A minibinder against a bacterial deaminase-reductase domain protein

The target was a bacterial bifunctional deaminase-reductase C-terminal domain-containing protein from Bacillota.

Target sequence: MRNQRKIVLFIAQSLDGYIATKEDSLDWLFKVEGEGDNGYSEFLETIDTILLGKRTYDWIMKHEKGLFPYQNKGCYVFSRSTIGDKDHVTFVNEDIVHFTTSLKNEDGKNIWIVGGGDLLHTFLKEKLVDELILTVAPTIIGDGIPLFKAGHYQLDLSLKGARSFNQFIELHYTVKK

Starting binder sequence: DDDDDDVEFFKKLEPAVAYAYLNMFRAYRNGLISKEEALAIFRSIGANDPEFMISILRKYEESQEQQ

Modelled complex:
Amino acid sequence: MRNQRKIVLFIAQSLDGYIATKEDSLDWLFKVEGEGDNGYSEFLETIDTILLGKRTYDWIMKHEKGLFPYQNKGCYVFSRSTIGDKDHVTFVNEDIVHFTTSLKNEDGKNIWIVGGGDLLHTFLKEKLVDELILTVAPTIIGDGIPLFKAGHYQLDLSLKGARSFNQFIELHYTVKK
Amino acid sequence: DDDDDDVEFFKKLEPAVAYAYLNMFRAYRNGLISKEEALAIFRSIGANDPEFMISILRKYEESQEQQ
């Protein structure tokens, strides 16, 4: 049986589960000593596709210089109102579960669920995420933008691996089905 | 630099992505890799304008050196 493509969450967080302060600051993260790119380029070699929500895509594209940090990957943006394609981006006006299941059955590398937070919450709730790669900074910030929103879901995980990047610990989990 | 839209854009990237760019920029700034090597790395990890990314990162780092 051929393995399906996997939906992977790859992200950094504080020890207490936040991805940013309430002011959207990452200064607490930037002060931490890591190692190289903390495995980002290695991760990128495992994927060929990213998934974005419309709000996150619109935020990325609001800069006049077109600073798009995912240039080398296929890109799908979930949007109810936008149709058609732009260069390397395909807009998806379909049921998220159905589209994602179909995408996983195609040939290719893994798929990175980038966000935003509402899209990620939907993916977690619908059990679409297959693997989590979490880089944990040695910082407790006490409040902020949580990685995992409160909701009506529970996911059990199996540890696939753990490694350090200087002061960071990377946790690699698979999601139990 | 608190009032620059470009620095604010960088600070709001996905945390792991932002860190990757910053730490490789620091490697260049500290002489561990050349500018050409940094540009190639940024291009390989998806920056559509590596020169502009370097300029943003330099501006961010300079703002952190102020007191």
């Amino acid at each position: 049986m051929r393995n399906q493509r996997k939906i992977v969450l790859f992200i950094a967080q504080s020890l207490d589960g936040y991805i940013a302060t309430k002011e959207d600051s990452l200064d607490w993260l930037f002060k931490v000593e890591g190692e190289g790119d903390n495995g980002y380029s290695e991760f990128l070699e495992t994927i060929d596709t990213i998934l974005l929500g419309k709000r996150t895509y619109d935020w990325i594209m609001k800069h006049e210089k077109g600073l798009f940090p995912y240039q080398n990957k296929g890109c799908y943006v979930f949007s109810r109102s936008t149709i058609g394609d732009k260069d390397h981006v395909t807009f998806v006006n379909e049921d998220i579960v159905h589209f994602t299941t179909s995408l996983k059955n195609e040939d290719g590398k893994n798929i990175w669920i980038v966000g935003g937070g509402d899209l990620l919450h939907t993916f977690l709730k619908e059990k679409l995420v297959d693997e989590l790669i979490l880089t944990v900074a040695p910082t407790i910030i006490g409040d902020g933008i949580p990685l995992f929103k409160a909701g009506h879901y529970q996911l059990d995980l199996s540890l696939k691996g753990a490694r350090s990047f200087n002061q960071f610990i990377e946790l690699h989990y698979t999601v139990k089905k | 630099d608190d009032d620059d839209d470009d620095v604010e854009f960088f600070k709001k990237l996905e945390p792991a992505v932002a860190y990757a760019y910053l730490n490789m920029f620091r490697a260049y700034r500290n002489g561990l890799i050349s500018k050409e090597e940094a540009l190639a790395i940024f291009r390989s990890i998806g920056a559509n304008d590596p020169e502009f990314m370097i300029s943003i990162l330099r501006k961010y780092e300079e703002s952190q050196e102020q007191q």

All structures and binding outcomes described here were computed, and none was measured.

The first design changed the binder's valine 17 to isoleucine, in helix 2, where the valine rested against target Tyr40 and Trp112. The swap was predicted to be damaging, and no reliable binding mode emerged. The space beside these aromatic rings may have been too tight for an extra carbon.

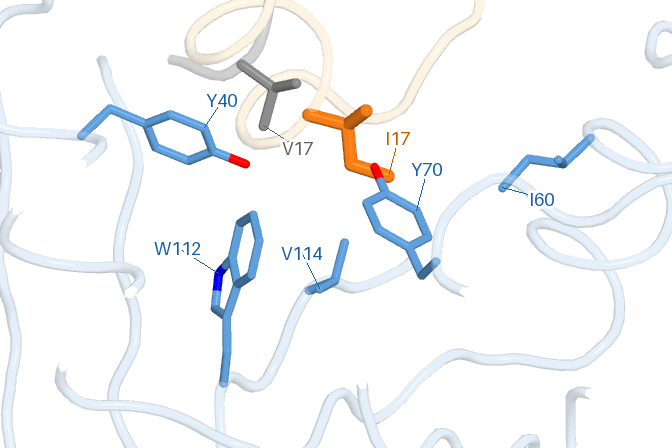
Valine 17 to isoleucine near target Tyr40, Tyr70 and Trp112, with the old side chain gray, the new one orange and target residues blue. Here and below, any dashes link polar atoms that lie close in one sampled model; some don't hold up in repeat predictions, and the text doesn't count them.

Farther along helix 2, the binder's Arg26 hydrogen-bonded to the backbone of target Phe30. Changing arginine 26 to glutamine was predicted to be severely damaging, leaving the binder without a convincing placement. Glutamine can donate hydrogen bonds, but perhaps lacked the necessary reach or charge.

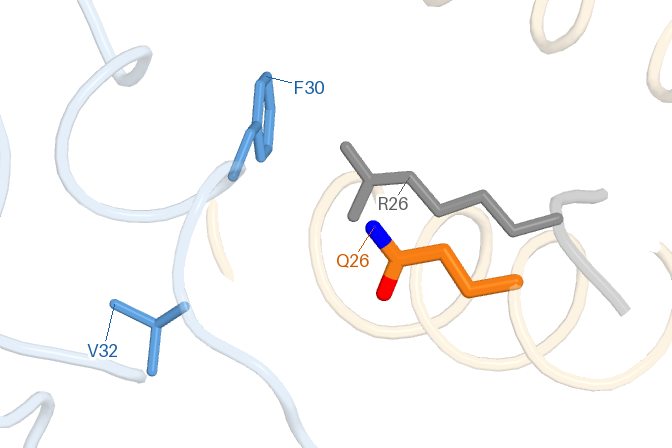
Arginine 26 to glutamine, with target Phe30 and Val32.

The same bond to target Phe30 was involved in the swap of arginine 26 to histidine. This too was predicted to be highly damaging, and the complex was uncertain. Both replacements were shorter and largely uncharged, suggesting that the site needed arginine's long, positive side chain.

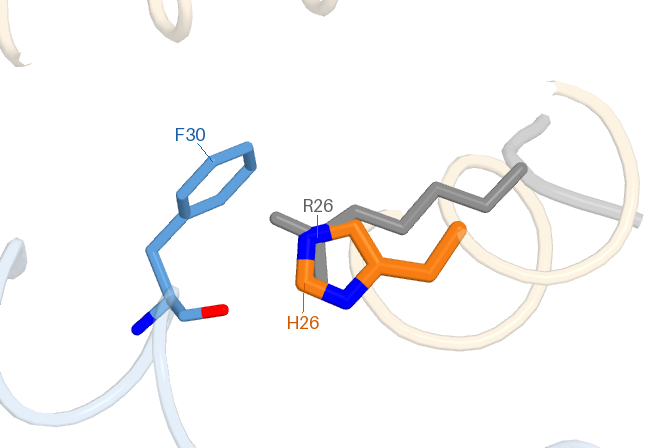
Arginine 26 to histidine, with target Phe30.

In helix 1, the backbone of the binder's Asp5 hydrogen-bonded to target His63. A design changing aspartate 5 to phenylalanine was predicted to be tolerated. The ring lay against target Lys62 and His63, while the binder's Asp6 gained a hydrogen bond to His63 and its Phe52 touched the same residue. These contacts brought no net benefit, so the template kept aspartate.

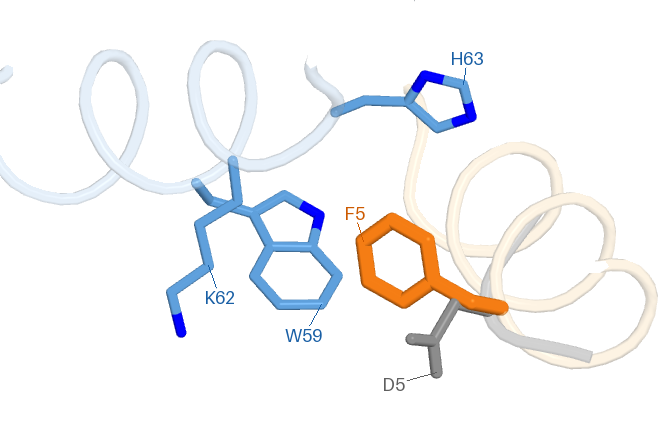
Aspartate 5 to phenylalanine, with target Trp59, Lys62 and His63.

Next came tyrosine 19 to asparagine in binder helix 2. The tyrosine had nestled among target Leu29, Phe30, Gly34, Asn38 and Phe168, hydrogen-bonding to the backbone of Val32 and Gly34. The swap was predicted to be very damaging, and no trustworthy complex resulted. Asparagine probably could neither fill that space nor reach the backbone partners.

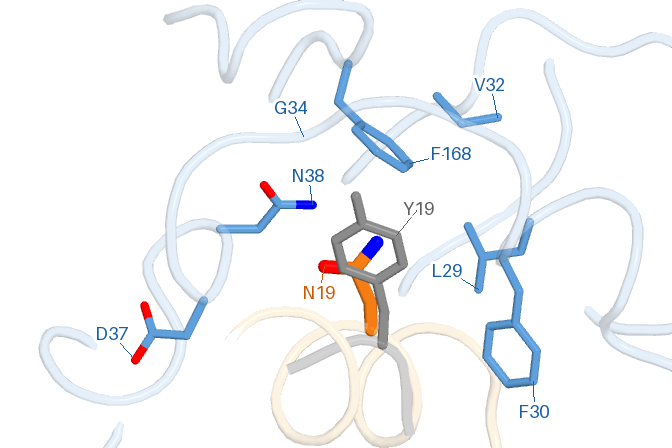
Tyrosine 19 to asparagine, laid onto the earlier design's pose, with target Leu29, Phe30, Val32, Gly34 and Phe168.

Changing the binder's aspartate 5 to glutamate lengthened the residue whose backbone bonded to target His63. It was predicted to be tolerated, and the template stayed as it was. The glutamate only grazed His63, which instead hydrogen-bonded to binder Asp6, and binder Asn48 gained a main-chain bond to target Phe68. Side-chain length seemed to matter little here.

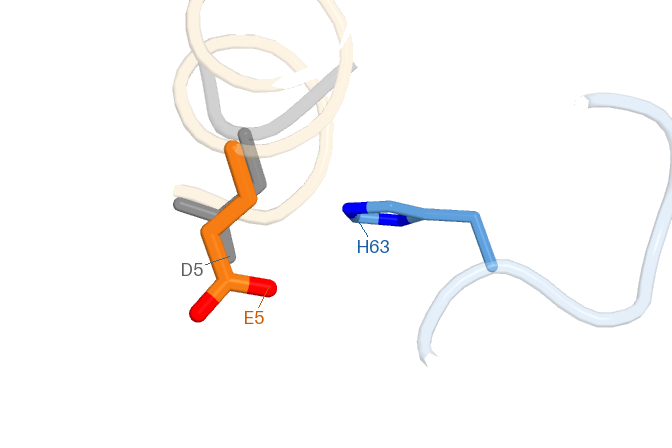
Aspartate 5 to glutamate, with target His63.

Another design at that His63 contact changed the binder's aspartate 5 to tyrosine. Again the swap was predicted to be tolerated, without gain. Tyrosine leaned on target His63, and binder Leu13 lost touch with target Pro69. With acidic and aromatic residues faring alike, position 5 appeared to contribute little through its side chain.

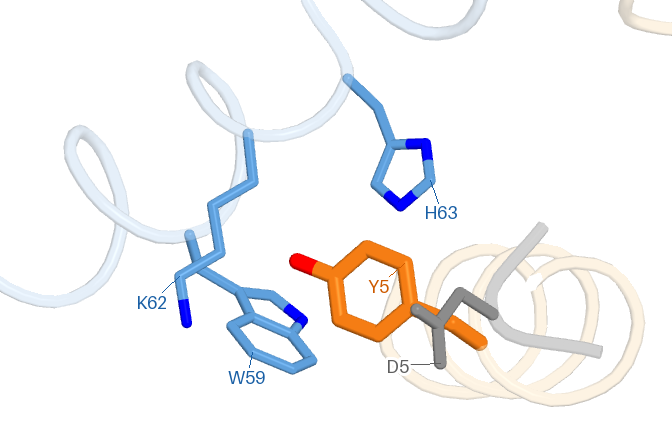
Aspartate 5 to tyrosine, with target Trp59, Lys62 and His63.

The binder's Tyr21, in helix 2, only brushed target Pro69. Swapping tyrosine 21 to glycine was predicted to be severely damaging, with no dependable docking. So faint a contact does not explain this. Glycine may have destabilized the helix or removed packing within the binder.

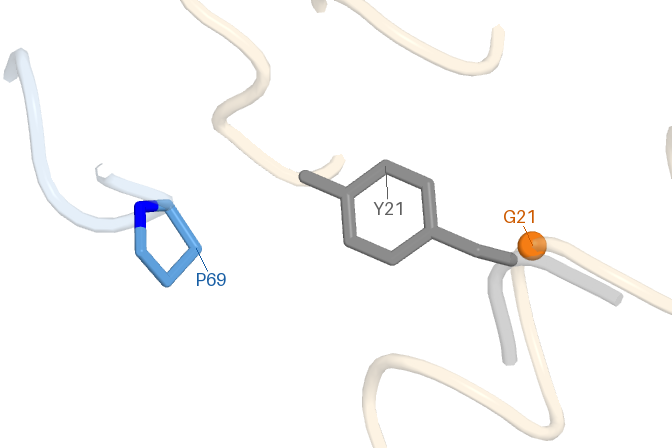
Tyrosine 21 to glycine, with target Pro69.

In the loop before helix 2, the binder's Leu13 sat against target Pro69. The change of leucine 13 to proline was predicted to be strongly damaging, and the binder could not be placed with confidence. Since the Pro69 contact had already been lost without penalty, the likelier cause was proline's rigid backbone distorting the loop.

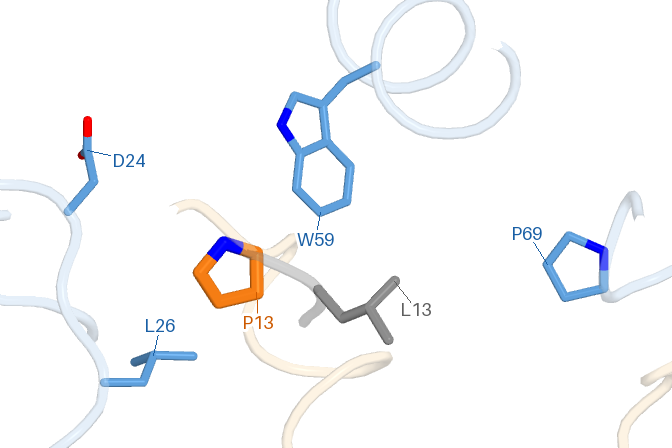
Leucine 13 to proline, with target Asp24, Leu26, Trp59 and Pro69.

The following design changed alanine 20 to leucine, where binder helix 2 met target Asp37 and Tyr40. This was predicted to be highly damaging and gave no credible arrangement of the chains. The helix probably lay too close to the target to admit a bulky side chain.

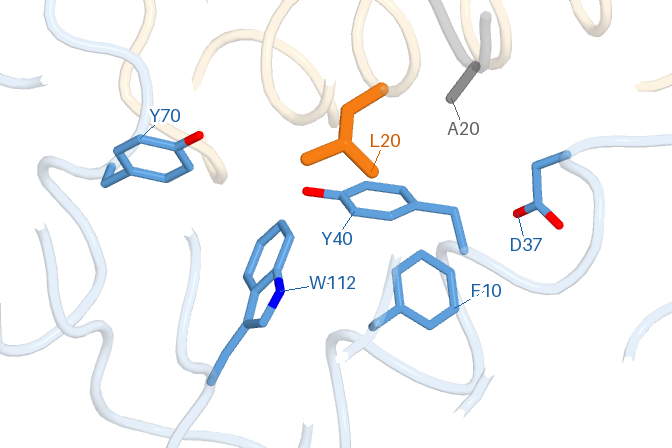
Alanine 20 to leucine, with target Phe10, Asp37, Tyr40 and Trp112.

Back in the binder's loop, Glu14 lay against target Ile11. Changing glutamate 14 to glutamine was predicted to be strongly advantageous, and this design became the template. Gln14 kept the Ile11 contact, reached target Val114 and hydrogen-bonded to the backbone of target Phe10. A neutral amide probably suited these nonpolar surroundings better than a charge, and unlike a carboxylate it can donate a hydrogen bond. Elsewhere, binder Asp6 replaced Asp5 in bonding to target His63, binder Val17 and Asn48 gained contacts with target Tyr70 and Phe68 respectively, and binder Phe9 slipped off target Trp59.

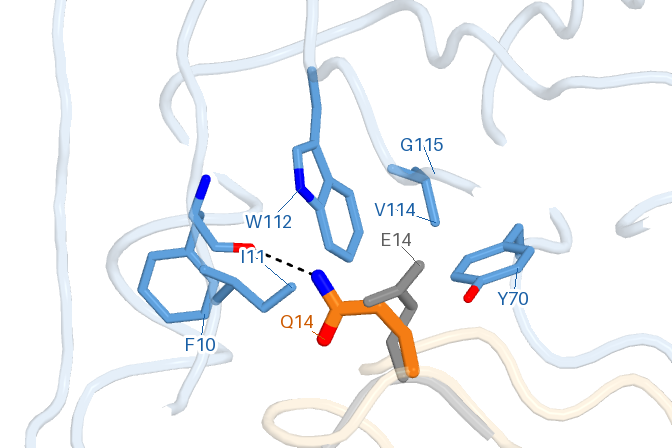
Glutamate 14 to glutamine, with target Phe10, Ile11, Trp112 and Val114.

On this template, isoleucine 45 to tyrosine altered a residue in binder helix 3 that touched target Tyr40, Ser41 and Leu44. The swap was predicted to be advantageous and was carried forward alongside Gln14. Tyr45 gave up Ser41 but retained Tyr40 and Leu44, and both contacted and hydrogen-bonded to target Asp37. The ring likely preserved the hydrophobic packing while its hydroxyl served the acidic neighbor. The backbone of binder Ser44 also bonded to target Asn72, while binder Phe9 lost target Ile60.

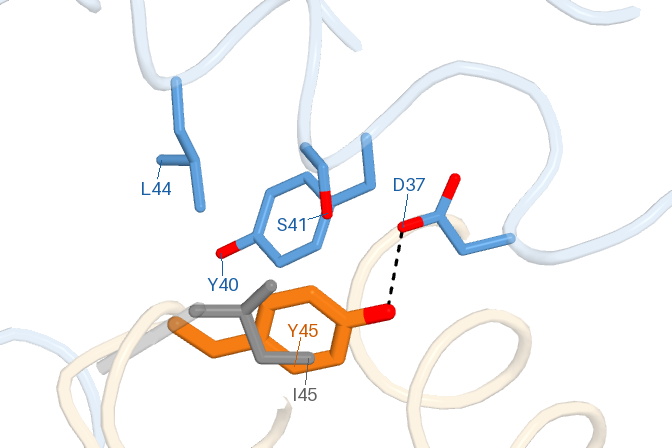
Isoleucine 45 to tyrosine, with target Asp37, Tyr40, Ser41 and Leu44.

The binder's Lys11, in helix 1, made only glancing contact with target Asp24 and Leu26. Swapping lysine 11 to glutamine was predicted to be tolerated, leaving the template unchanged. Gln11 touched target Ser25 and hydrogen-bonded to Asp27 and the Leu26 backbone. Binder Phe9 regained target Ile60, and binder Leu13 lost target Pro69. The new bonds may merely have offset the loss of a positive charge near acidic residues.

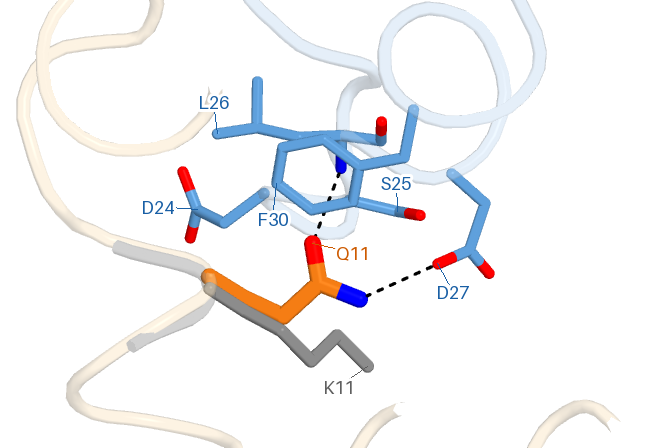
Lysine 11 to glutamine, with target Asp24, Ser25, Leu26 and Asp27.

A further design changed the binder's valine 17 to threonine, at the contact with target Tyr40, Tyr70 and Trp112. It was predicted to be tolerated, but was not adopted. Thr17 hydrogen-bonded to both tyrosines and no longer leaned on Trp112. Among other shifts, binder Tyr21 bonded to the backbone of target Pro69, and binder Ala20 lost target Asp37. Threonine is close to valine in size, so this result and the isoleucine one suggested that bulk mattered more than polarity.

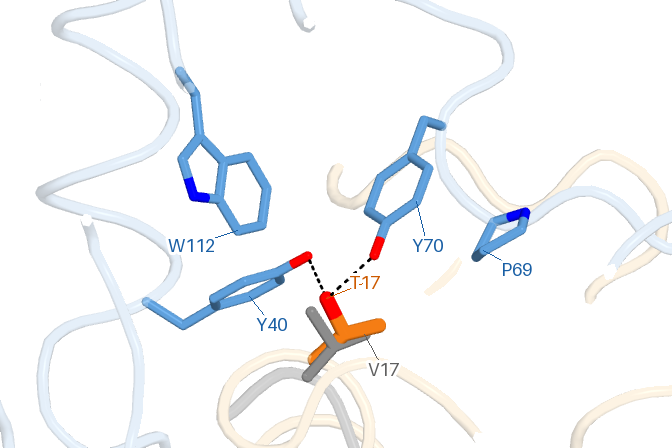
Valine 17 to threonine, with target Tyr40, Pro69, Tyr70 and Trp112.

Next door, the binder's Ala16 fitted against target Phe10 and Ile11. Alanine 16 to serine was predicted to be tolerated, and the template kept alanine. Serine held both contacts and added a hydrogen bond to the backbone of target Ala12, which perhaps only repaid the cost of taking a hydroxyl out of water.

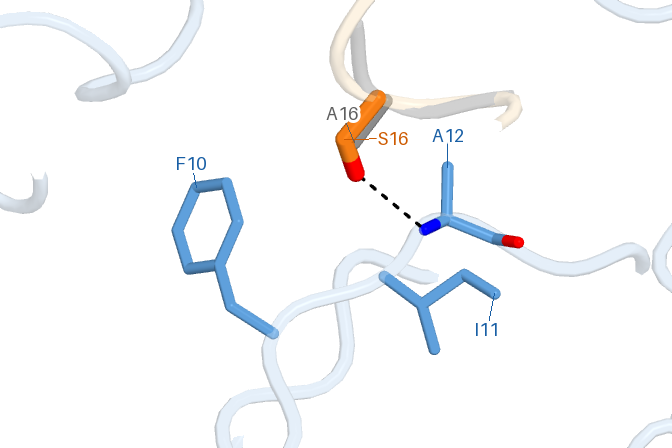
Alanine 16 to serine, with target Phe10, Ile11 and Ala12.

In binder helix 1, lysine 12 to arginine replaced a residue lying against target Asp24 and Trp59. This swap was predicted to be tolerated, with no improvement. Arg12 kept only the Trp59 contact, suggesting that either long, positive side chain could cover the indole and that touching Asp24 mattered little.

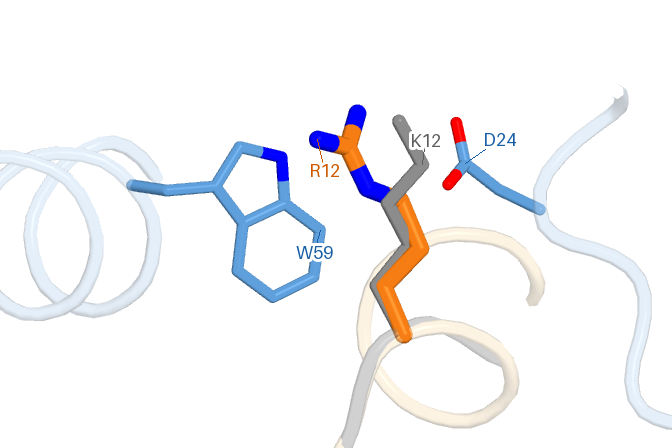
Lysine 12 to arginine, with target Asp24 and Trp59.

The best design overall combined glutamate 14 to glutamine with isoleucine 45 to tyrosine. It was predicted to be a large improvement on the start, with a confidently modelled interface.

Final binder sequence: DDDDDDVEFFKKLQPAVAYAYLNMFRAYRNGLISKEEALAIFRSYGANDPEFMISILRKYEESQEQQ

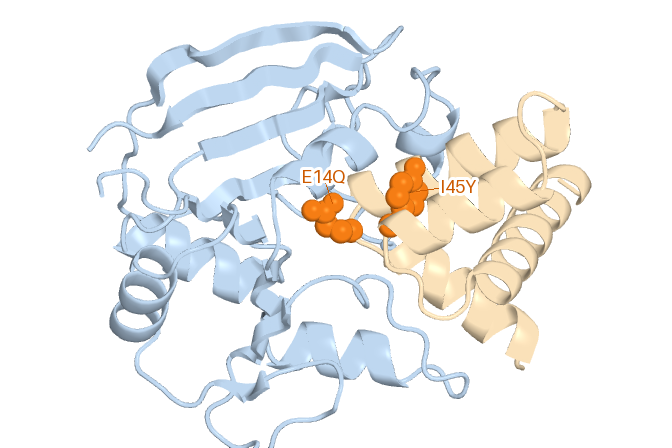
The whole final complex, with the target pale blue, the binder pale orange and the changed side chains, Gln14 and Tyr45, as orange spheres.

For this target, the predictions favored an interface carried by binder helix 2 and the loop before it, supported by helix 3. They favored a neutral amide at position 14, beside target Phe10, Ile11 and Val114, and a tyrosine at 45 to span target Tyr40 and Leu44 and bond to Asp37. Tyr19 and Arg26 were best retained, apparently for their reach to the backbone of the target loop around Phe30 to Gly34. Binder positions 16, 17 and 20 suited small side chains, with room for a hydroxyl at 16 or 17, while 5, 11 and 12 accepted the replacements tried. The predictions argued against added bulk at 17 or 20, shorter residues at 19 or 26, proline at 13 and glycine at 21, and an extra hydrogen bond alone did not guarantee better predicted binding.